Researcher: The target is a PUA domain-containing protein from Actinomycetota.

Target sequence: MPHNRNLSARKLWIAFAAQHSGSVVVDDGARTALIERNTSLLHAGIVEVHGDFVAGDTVEIKDMRDVVFARGMVSVDAVQASAAAGRHSSELPDGVVTELVHRDDLVILLNTK

Starting minibinder sequence: SSPKDRARLQIIFKDMRKDMRRVIKVVQGSPKVDKVLLDFADVYEEQVLSKGTSPLRARRRERRIIDYFLENPDEVKARVLHLL

Structure prediction before any mutation:
């Protein structure tokens, strides 16, 4: 996989230019991990899936109070994301990655000002 | 996509690169900031092609992005610096 495609330009796209095709709500633990530890968003941390998206689409990432704090490109479609939401990696079907959004495809919006 | 669409898209991609050079002059950042802004045109092209975006929609998006960047250069600079 090309890991050095200038991640900064990709994140700039996700932050400003990509149209979002839905949203996900994450639990408090996942929110903390994303903001403080720069992790990928795992299916296990997802509480709700909204909208109709396909792999490669951008979604808004919301906390439990429905506040958007991040954006990211998803690895699976909305049907798969809904089926996987809240499930640990051992509970996922073969071929489904544990991350809904890889950290390199995720932008935190809170610290822009 | 049709040969006409491919030709129209190539014109739009060239214009996007030209317009990002205008953005770079207005933003007045650093060489690292300039590189991110030039690379952004490549990301735009990849997204247009991967999504099968029509030339009409691609042109509309290019203009909206460029207008936003030209109108908000300090915000763009700050975001790029955060992403570096």
């Amino acid at each position: 996989m090309p890991h050095n495609r200038n991640l900064s330009a990709r994140k700039l796209w996700i932050a400003f230019a990509a149209q979002h095709s839905g949203s996900v709500v994450v639990d408090d633990g996942a929110r903390t991990a994303l903001i403080e530890r720069n992790t990928s968003l795992l299916h296990a941390g997802i509480v709700e899936v909204h909208g109709d998206f396909v792999a490669g689409d951008t979604v808004e990432i919301k906390d439990m109070r429905d506040v958007v704090f991040a954006r990211g490109m998803v690895s699976v479609d909305a049907v798969q994301a809904s089926a996987a939401a809240g499930r640990h990696s051992s509970e996922l079907p073969d071929g489904v990655v544990t991350e809904l959004v890889h950290r390199d495809d995720l932008v935190i919006l809170l610290n822009t000002k | 996509s049709s040969p006409k669409d491919r030709a129209r898209l190539q014109i739009i991609f060239k214009d996007m690169r030209k317009d990002m050079r205008r953005v770079i002059k207005v933003v007045q950042g650093s060489p690292k900031v300039d590189k991110v802004l030039l690379d952004f045109a490549d990301v735009y092209e990849e997204q247009v092609l991967s999504k099968g975006t029509s030339p009409l929609r691609a042109r509309r998006r290019e203009r909206r992005i460029i207008d936003y960047f030209l109108e908000n250069p300090d915000e763009v600079k700050a975001r790029v610096l955060h992403l570096l």

Modeller: Every structure and binding change here is a computational prediction, not an experimental observation.

Researcher: What happens when the binder takes V36N and V43I in helix 2, with R61I in helix 3?

Modeller: The mutant ranks far lower than the starting design, which stays as the reference. In that design, the binder's Val36 rests against the target's Ser8 and Ala9, and Val43 against its Ala9, Arg10 and Trp13. The binder's Arg61 lies along the same tryptophan and hydrogen-bonds to the target's Gln19. The mutant cannot be placed reliably, so its contacts are unknown. Asparagine adds polarity at 36, isoleucine adds bulk at 43, and isoleucine at 61 cannot make a side-chain hydrogen bond. Any of these could contribute.

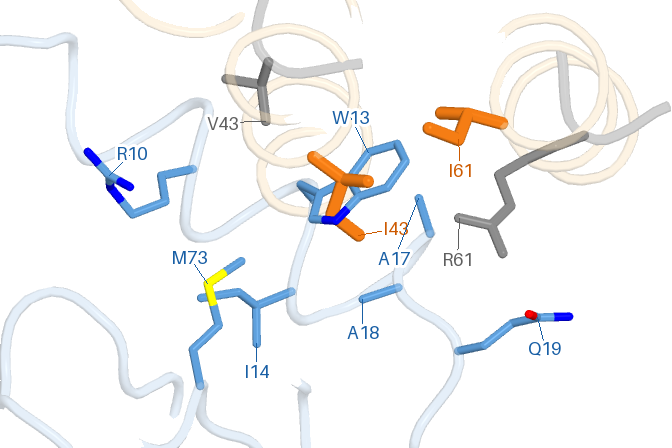
V43I and R61I laid onto the earlier design's pose near target Arg10, Trp13, Ala17 and Gln19, with old side chains gray, new ones orange and target residues blue. Throughout, dashed lines are the polar contacts of just the one model drawn; the text follows the consensus of the predictions, so the two can differ.

Researcher: What about Y44F, in helix 2?

Modeller: It is a better predicted binder and becomes the reference. The binder's Tyr44 sits against the target's Trp13, and Phe44 does too, so the contacts alone don't explain the gain. Only the hydroxyl is removed. That group is costly to shield from water unless it finds a hydrogen-bond partner, so a plain aromatic ring may suit the tryptophan's surroundings better.

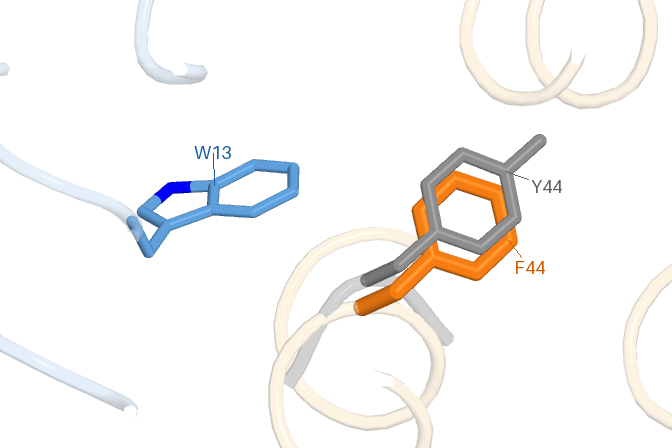
Y44F beside the target's Trp13.

Researcher: How do V36S, R57Q and E75F fare together?

Modeller: They are predicted to destabilize the complex severely, and are dropped. In the reference, the binder's Val36 covers the target's Ser8 and Ala9, Glu75 in helix 4 leans on the target's Phe16, and Arg57 in helix 3 has no lasting contact. No dependable arrangement emerges for the mutant. This one and the first both put a polar residue at 36, hinting that valine's nonpolar surface matters, but each has other substitutions that could be responsible.

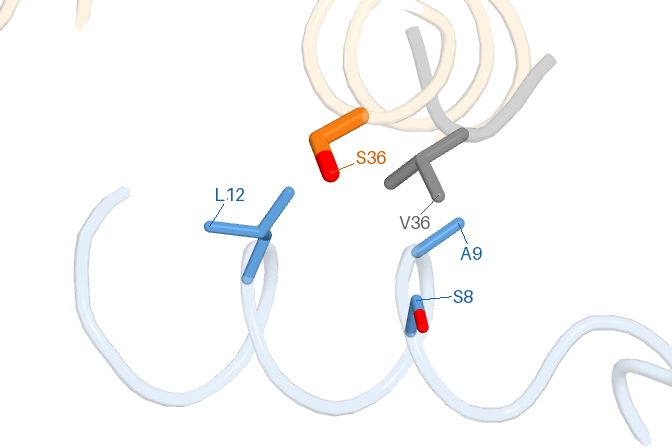
V36S with the target's Ser8, Ala9 and Leu12.

Researcher: And K4E, near the start of helix 1?

Modeller: It ranks about level with the reference and is not kept. Neither the binder's Lys4 nor Glu4 engages the target. Reversing a charge this far from the interface appears to matter little.

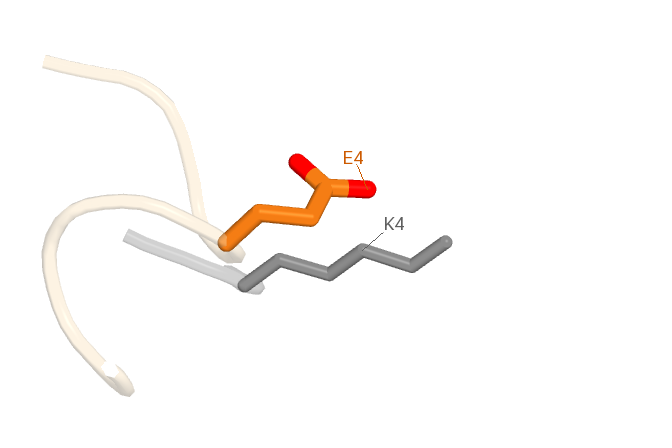
K4E, with no target residue near enough to draw.

Researcher: What does V80W do in helix 4?

Modeller: By the model, this mutant is less likely to bind, so Val80 stays. Both valine and tryptophan touch the target's Leu12, but the larger residue reaches no new partner. Meanwhile the binder's Phe69 and Arg79 lose contact with Leu12, and its Glu75 comes away from the target's Phe16. The bulky indole probably pushes its neighbours out of place. More hydrophobic surface is of little use without room for it.

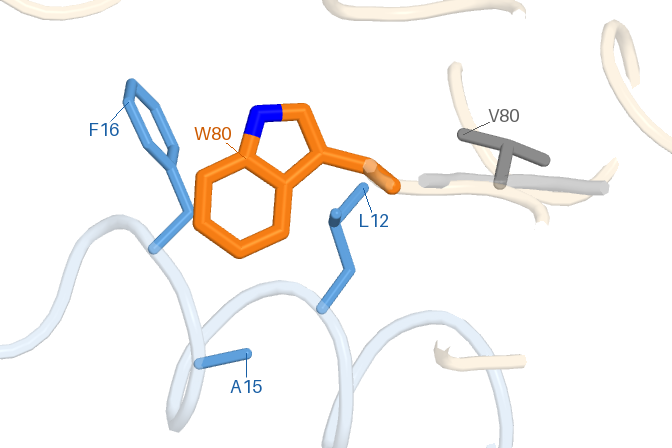
V80W near target Leu12, Ala15 and Phe16, with the old binder laid onto the new pose.

Researcher: Suppose R21K, Q28G and L56R go in together.

Modeller: The mutant is comparable by the score, and the reference is unchanged. These binder positions lie in helix 1, the following loop and helix 3, and none holds on to the target before or after. Elsewhere, the binder's Arg61 gains a hydrogen bond to the backbone of the target's Ala17, with no evident benefit. A new bond to the target often just replaces one to water.

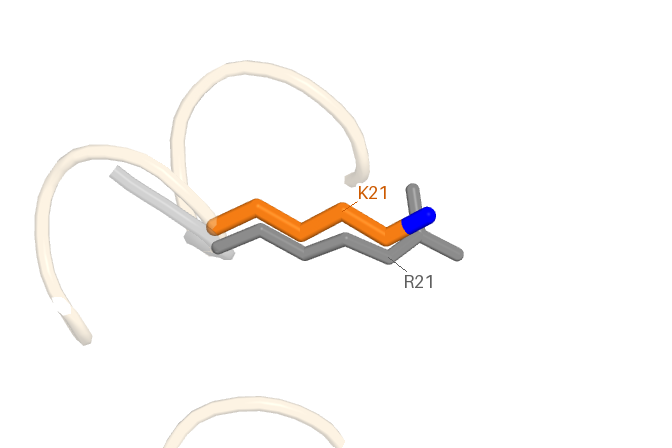
R21K, with no target residue within drawing range.

Researcher: What is the result of V43Q and K51Q in helix 2, plus L83Y in helix 4?

Modeller: That is a much poorer predicted binder, and it is set aside. The binder's Gln43 still meets the target's Arg10 and Trp13 but loses Ala9, which valine reached. Its Gln51 gives up Lys51's salt bridge to the target's Asp57 and hydrogen bond to the Gly56 backbone. Tyr83 keeps leucine's backbone hydrogen bond to the target's Ser8 and its contacts with Lys11 and Leu12, while spreading onto Ser8, Ala15 and Val107. That wider footprint does not rescue the mutant. A polar amide at 43 and the missing charge at 51 are plausible costs, though the tyrosine could be one too.

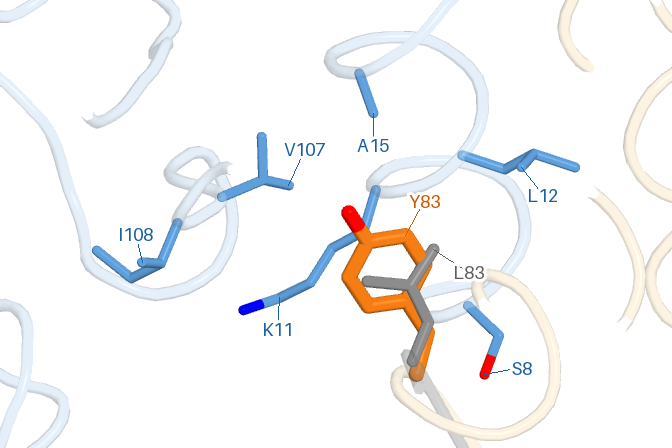
L83Y among the target's Ser8, Lys11, Leu12, Ala15 and Val107.

Researcher: How about K4E combined with I66V in helix 3 and R79M in helix 4?

Modeller: This mutant is superior by the score, and all three substitutions pass into the new reference. The binder's Arg79 lay against the target's Leu12 and Phe16 and hydrogen-bonded to the backbone of Ile108. Met79 forgoes that bond, keeps Leu12 and Phe16, and adds Ala15, Leu109 and Leu110. A flexible, uncharged side chain seems well suited to this hydrophobic patch. Elsewhere, the binder's Glu46 forms a salt bridge with the target's Arg10, Leu83 settles against the target's Ser8, and Arg61 leaves the target's Gln19.

Researcher: Can the gain be assigned to one substitution?

Modeller: Not firmly. Binder positions 4 and 66 stay out of contact with the target, and K4E alone was neutral, so R79M is the likeliest source. But it is never separated from I66V, which could act through the binder's own packing.

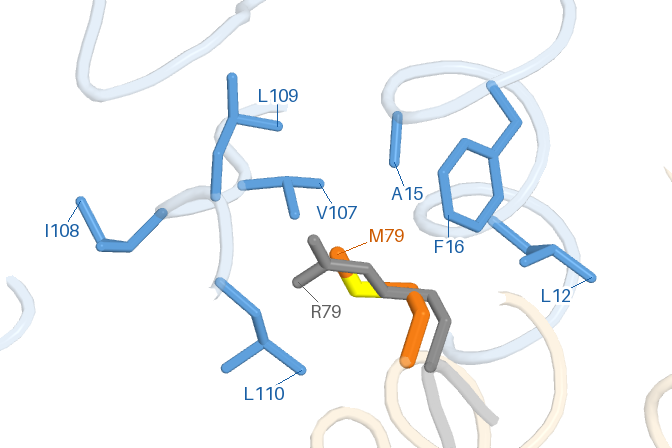
R79M with the target's Leu12, Ala15, Phe16, Leu109 and Leu110.

Researcher: What comes of V80A?

Modeller: It is predicted to leave the stability of the complex about the same, and valine is retained. The binder's Ala80 only grazes the target's Leu12, where valine made fuller contact, and Arg61 regains the target's Gln19. Taken with the tryptophan result, this suggests that position 80 contributes modestly and tolerates shrinking better than a large increase in size.

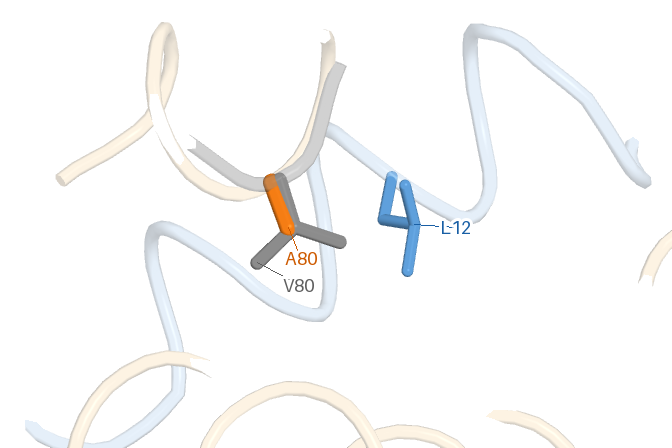
V80A next to the target's Leu12.

Researcher: And K18R, in helix 1?

Modeller: The mutant is about as likely to bind, by the model, and is not adopted. The swap preserves the positive charge, and the binder's residue 18 has no regular partner on the target in either form.

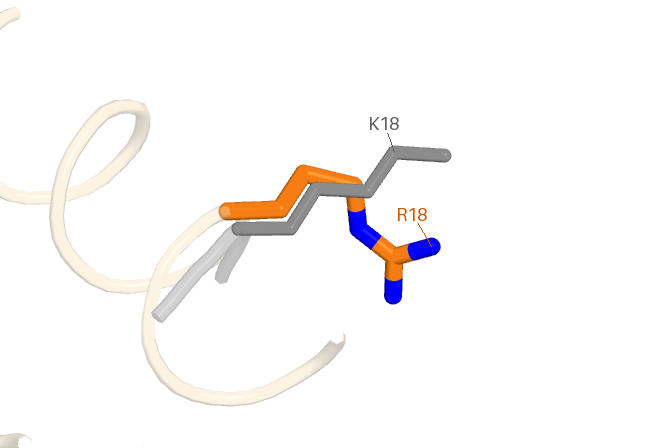
K18R, with no target residue close enough to show.

Researcher: What does L81E do in helix 4?

Modeller: It makes an equivalent predicted binder, so the reference stands. Although it is next to interface residues in sequence, the binder's position 81 does not engage the target as leucine or glutamate, which probably explains why a charge is tolerated. The binder's Met79 loses its contact with the target's Leu12, at no apparent cost.

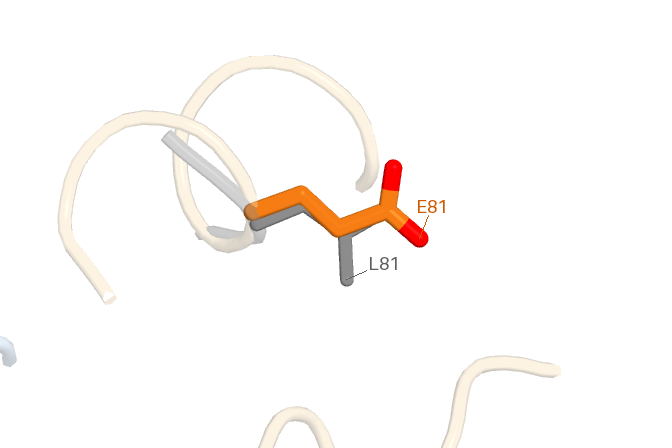
L81E, with no target residue near enough to appear.

Researcher: How does the combination of R61K, V80L and L83F compare?

Modeller: It ranks lower and is discarded. The binder's Lys61 still lies on the target's Trp13, and Leu80 still touches the target's Leu12. Phe83 keeps the target's Ser8, Lys11 and Leu12 and reaches Val107, but the backbone hydrogen bond to Ser8 disappears. The binder's Met79 also slips off Leu12. Enlarging two residues around that leucine may crowd it and shift the end of helix 4, though a cost from R61K cannot be excluded.

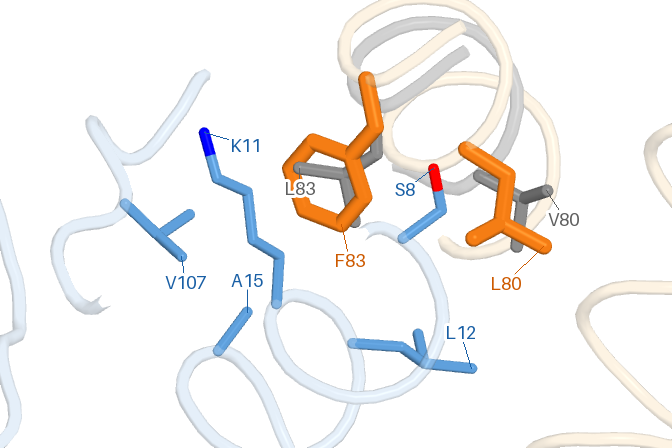
L83F and V80L with the target's Ser8, Lys11, Leu12, Ala15 and Val107.

Researcher: What about D67S, in helix 3?

Modeller: The ranking hardly moves, and Asp67 remains. Neither aspartate nor serine at this binder position makes a persistent contact with the target, so removing the charge seems to take nothing from the interface.

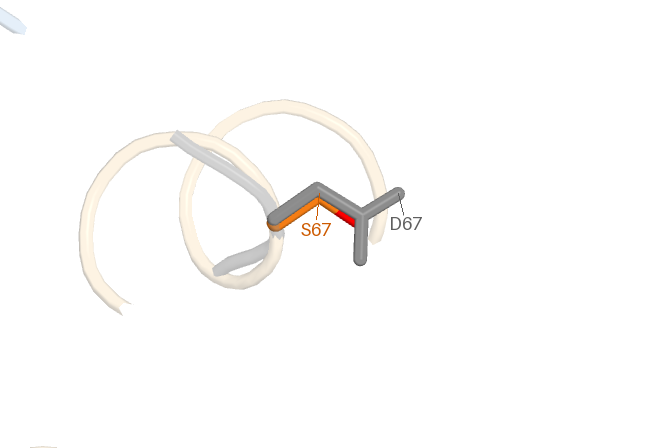
D67S, with no target residue in range to draw.

Researcher: And V43F, F69S and V76L, spread over helices 2, 3 and 4?

Modeller: The mutant is far inferior by the score, and none of them is kept. The binder's Phe43 touches only the target's Arg10, losing valine's hold on Ala9 and Trp13. Phe69 covered the target's Leu12 and Phe16, whereas Ser69 merely brushes Phe16. Position 76 stays marginal, with leucine skimming Leu12 as well as Phe16.

The neighbours rearrange too. The binder's Ile65 moves off the target's Trp13 and onto Phe16, its Glu75 leaves Phe16, and its Glu46 loses the salt bridge to Arg10. A new hydrogen bond from the binder's Asp39 to the target's Asn6 does not compensate. A ring may be too large at 43 and serine too small and polar at 69, but their effects cannot be separated.

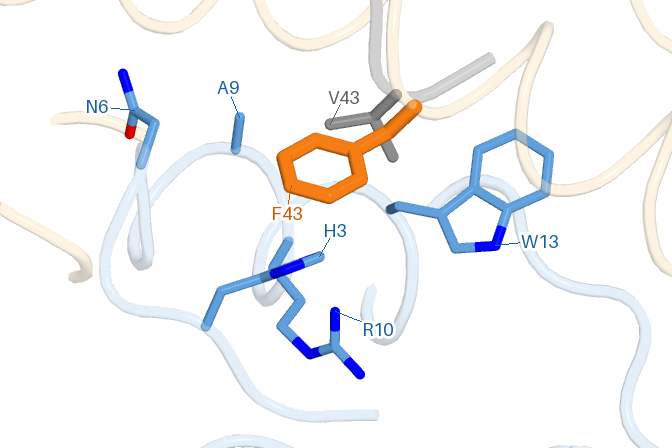
V43F near the target's Asn6, Ala9, Arg10 and Trp13.

Researcher: What does F40K do in helix 2?

Modeller: By the model, it makes the binder far less likely to bind, so Phe40 stays. That ring spans the target's Leu12, Trp13 and Ala17, a nonpolar stretch along one face of a helix. With lysine, the model finds no trustworthy placement. This substitution stands alone, so the loss belongs to position 40. Presumably lysine both removes the broad aromatic surface and brings a charge that is costly to bury.

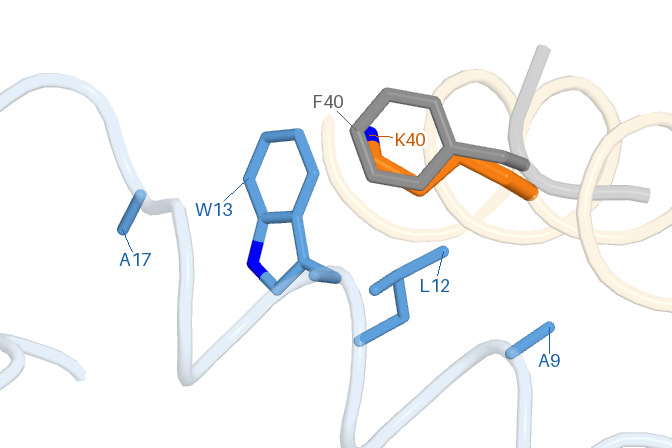
F40K with the target's Ala9, Leu12, Trp13 and Ala17.

Researcher: How do Q10E, Q28G and E62R fare?

Modeller: They are predicted neither to stabilize nor to destabilize the complex appreciably, and are left out. These binder sites, in helix 1, the following loop and helix 3, stay clear of the target in both versions. Again, charge changes outside the interface seem to have little net effect.

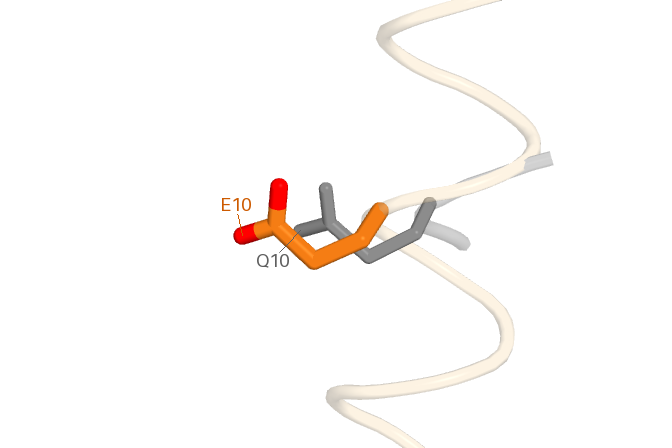
Q10E, with no target residue close enough to include.

Researcher: What about E75R, in helix 4?

Modeller: It is on a par with the reference by the score, and is not carried forward. The binder's Glu75 leans on the target's Phe16, while Arg75 makes only glancing contact. The salt bridge between the binder's Glu46 and the target's Arg10 also goes. Neither that bridge nor the sign of the charge at 75 appears essential.

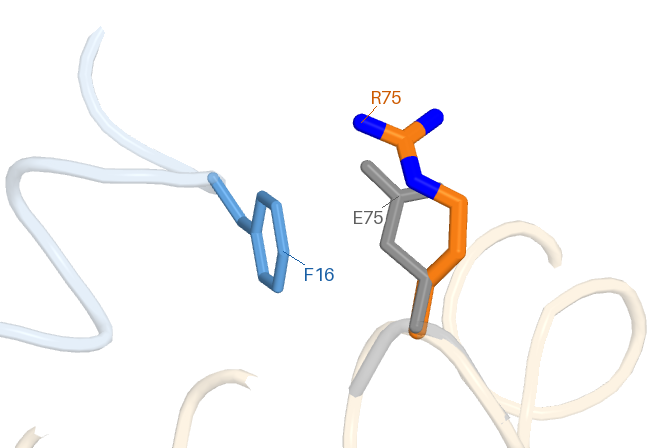
E75R beside the target's Phe16.

Researcher: And L83E, at the end of helix 4?

Modeller: It is a poorer predicted binder, so Leu83 is retained. The binder's Glu83 keeps the backbone hydrogen bond to the target's Ser8, stays against Lys11 and forms a salt bridge with it, but loses leucine's packing with Ser8 and Leu12. The binder's Met79 trades the target's Leu12 for Val107, and Glu46 lets go of the target's Arg10. The likely lesson is that a salt bridge, competing with water, does not repay the loss of a well-fitted hydrophobic side chain.

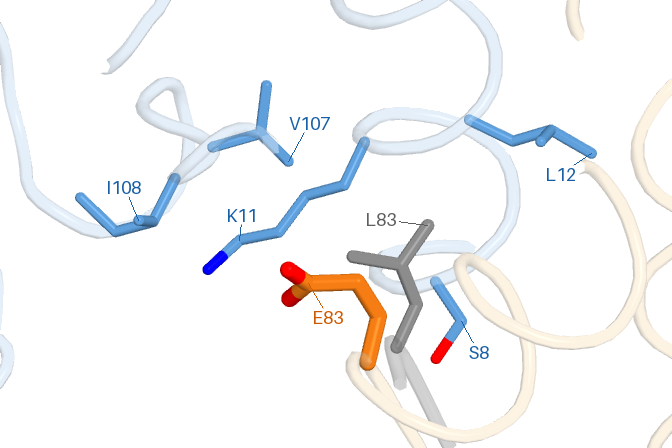
L83E with the target's Ser8, Lys11, Leu12, Val107 and Ile108.

Researcher: Which design is best overall?

Modeller: The one carrying K4E, Y44F, I66V and R79M. It ranks far higher than the starting design, and its interface is predicted with confidence.

Final sequence: SSPEDRARLQIIFKDMRKDMRRVIKVVQGSPKVDKVLLDFADVFEEQVLSKGTSPLRARRRERRIVDYFLENPDEVKAMVLHLL

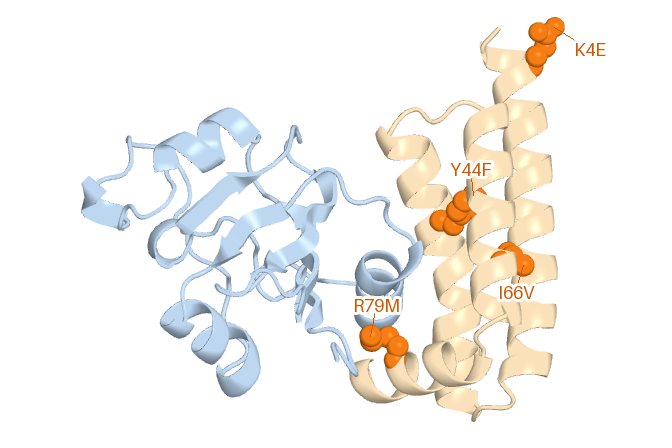
The whole final complex, with the target pale blue, the binder pale orange and side chains that differ from the start as orange spheres.

Researcher: What does this target want from a binder?

Modeller: The predictions favor close-fitting nonpolar cover for the target helix running from Ser8 to Ala17, especially Leu12, Trp13 and Phe16. On the binder's helix 2, that means keeping the Phe40 ring and preferring phenylalanine to tyrosine at 44. Compact valines at 36 and 43 look safest, although that evidence comes only from combined substitutions. On helix 3, Arg61 and Ile65 lie against the target's Trp13, and Tyr68 and Phe69 cover its Phe16.

On helix 4, the predictions favor leucine at 83, a small residue at 80, and probably methionine at 79, reaching the target's Leu109 and Leu110. They disfavor a charge in place of the binder's Phe40 or Leu83, and extra bulk around the target's Leu12. Added polar bonds bring no reliable gain, and the positions tried outside the interface are largely tolerant. The modelled advantage lies with hydrophobic side chains sized to the space available.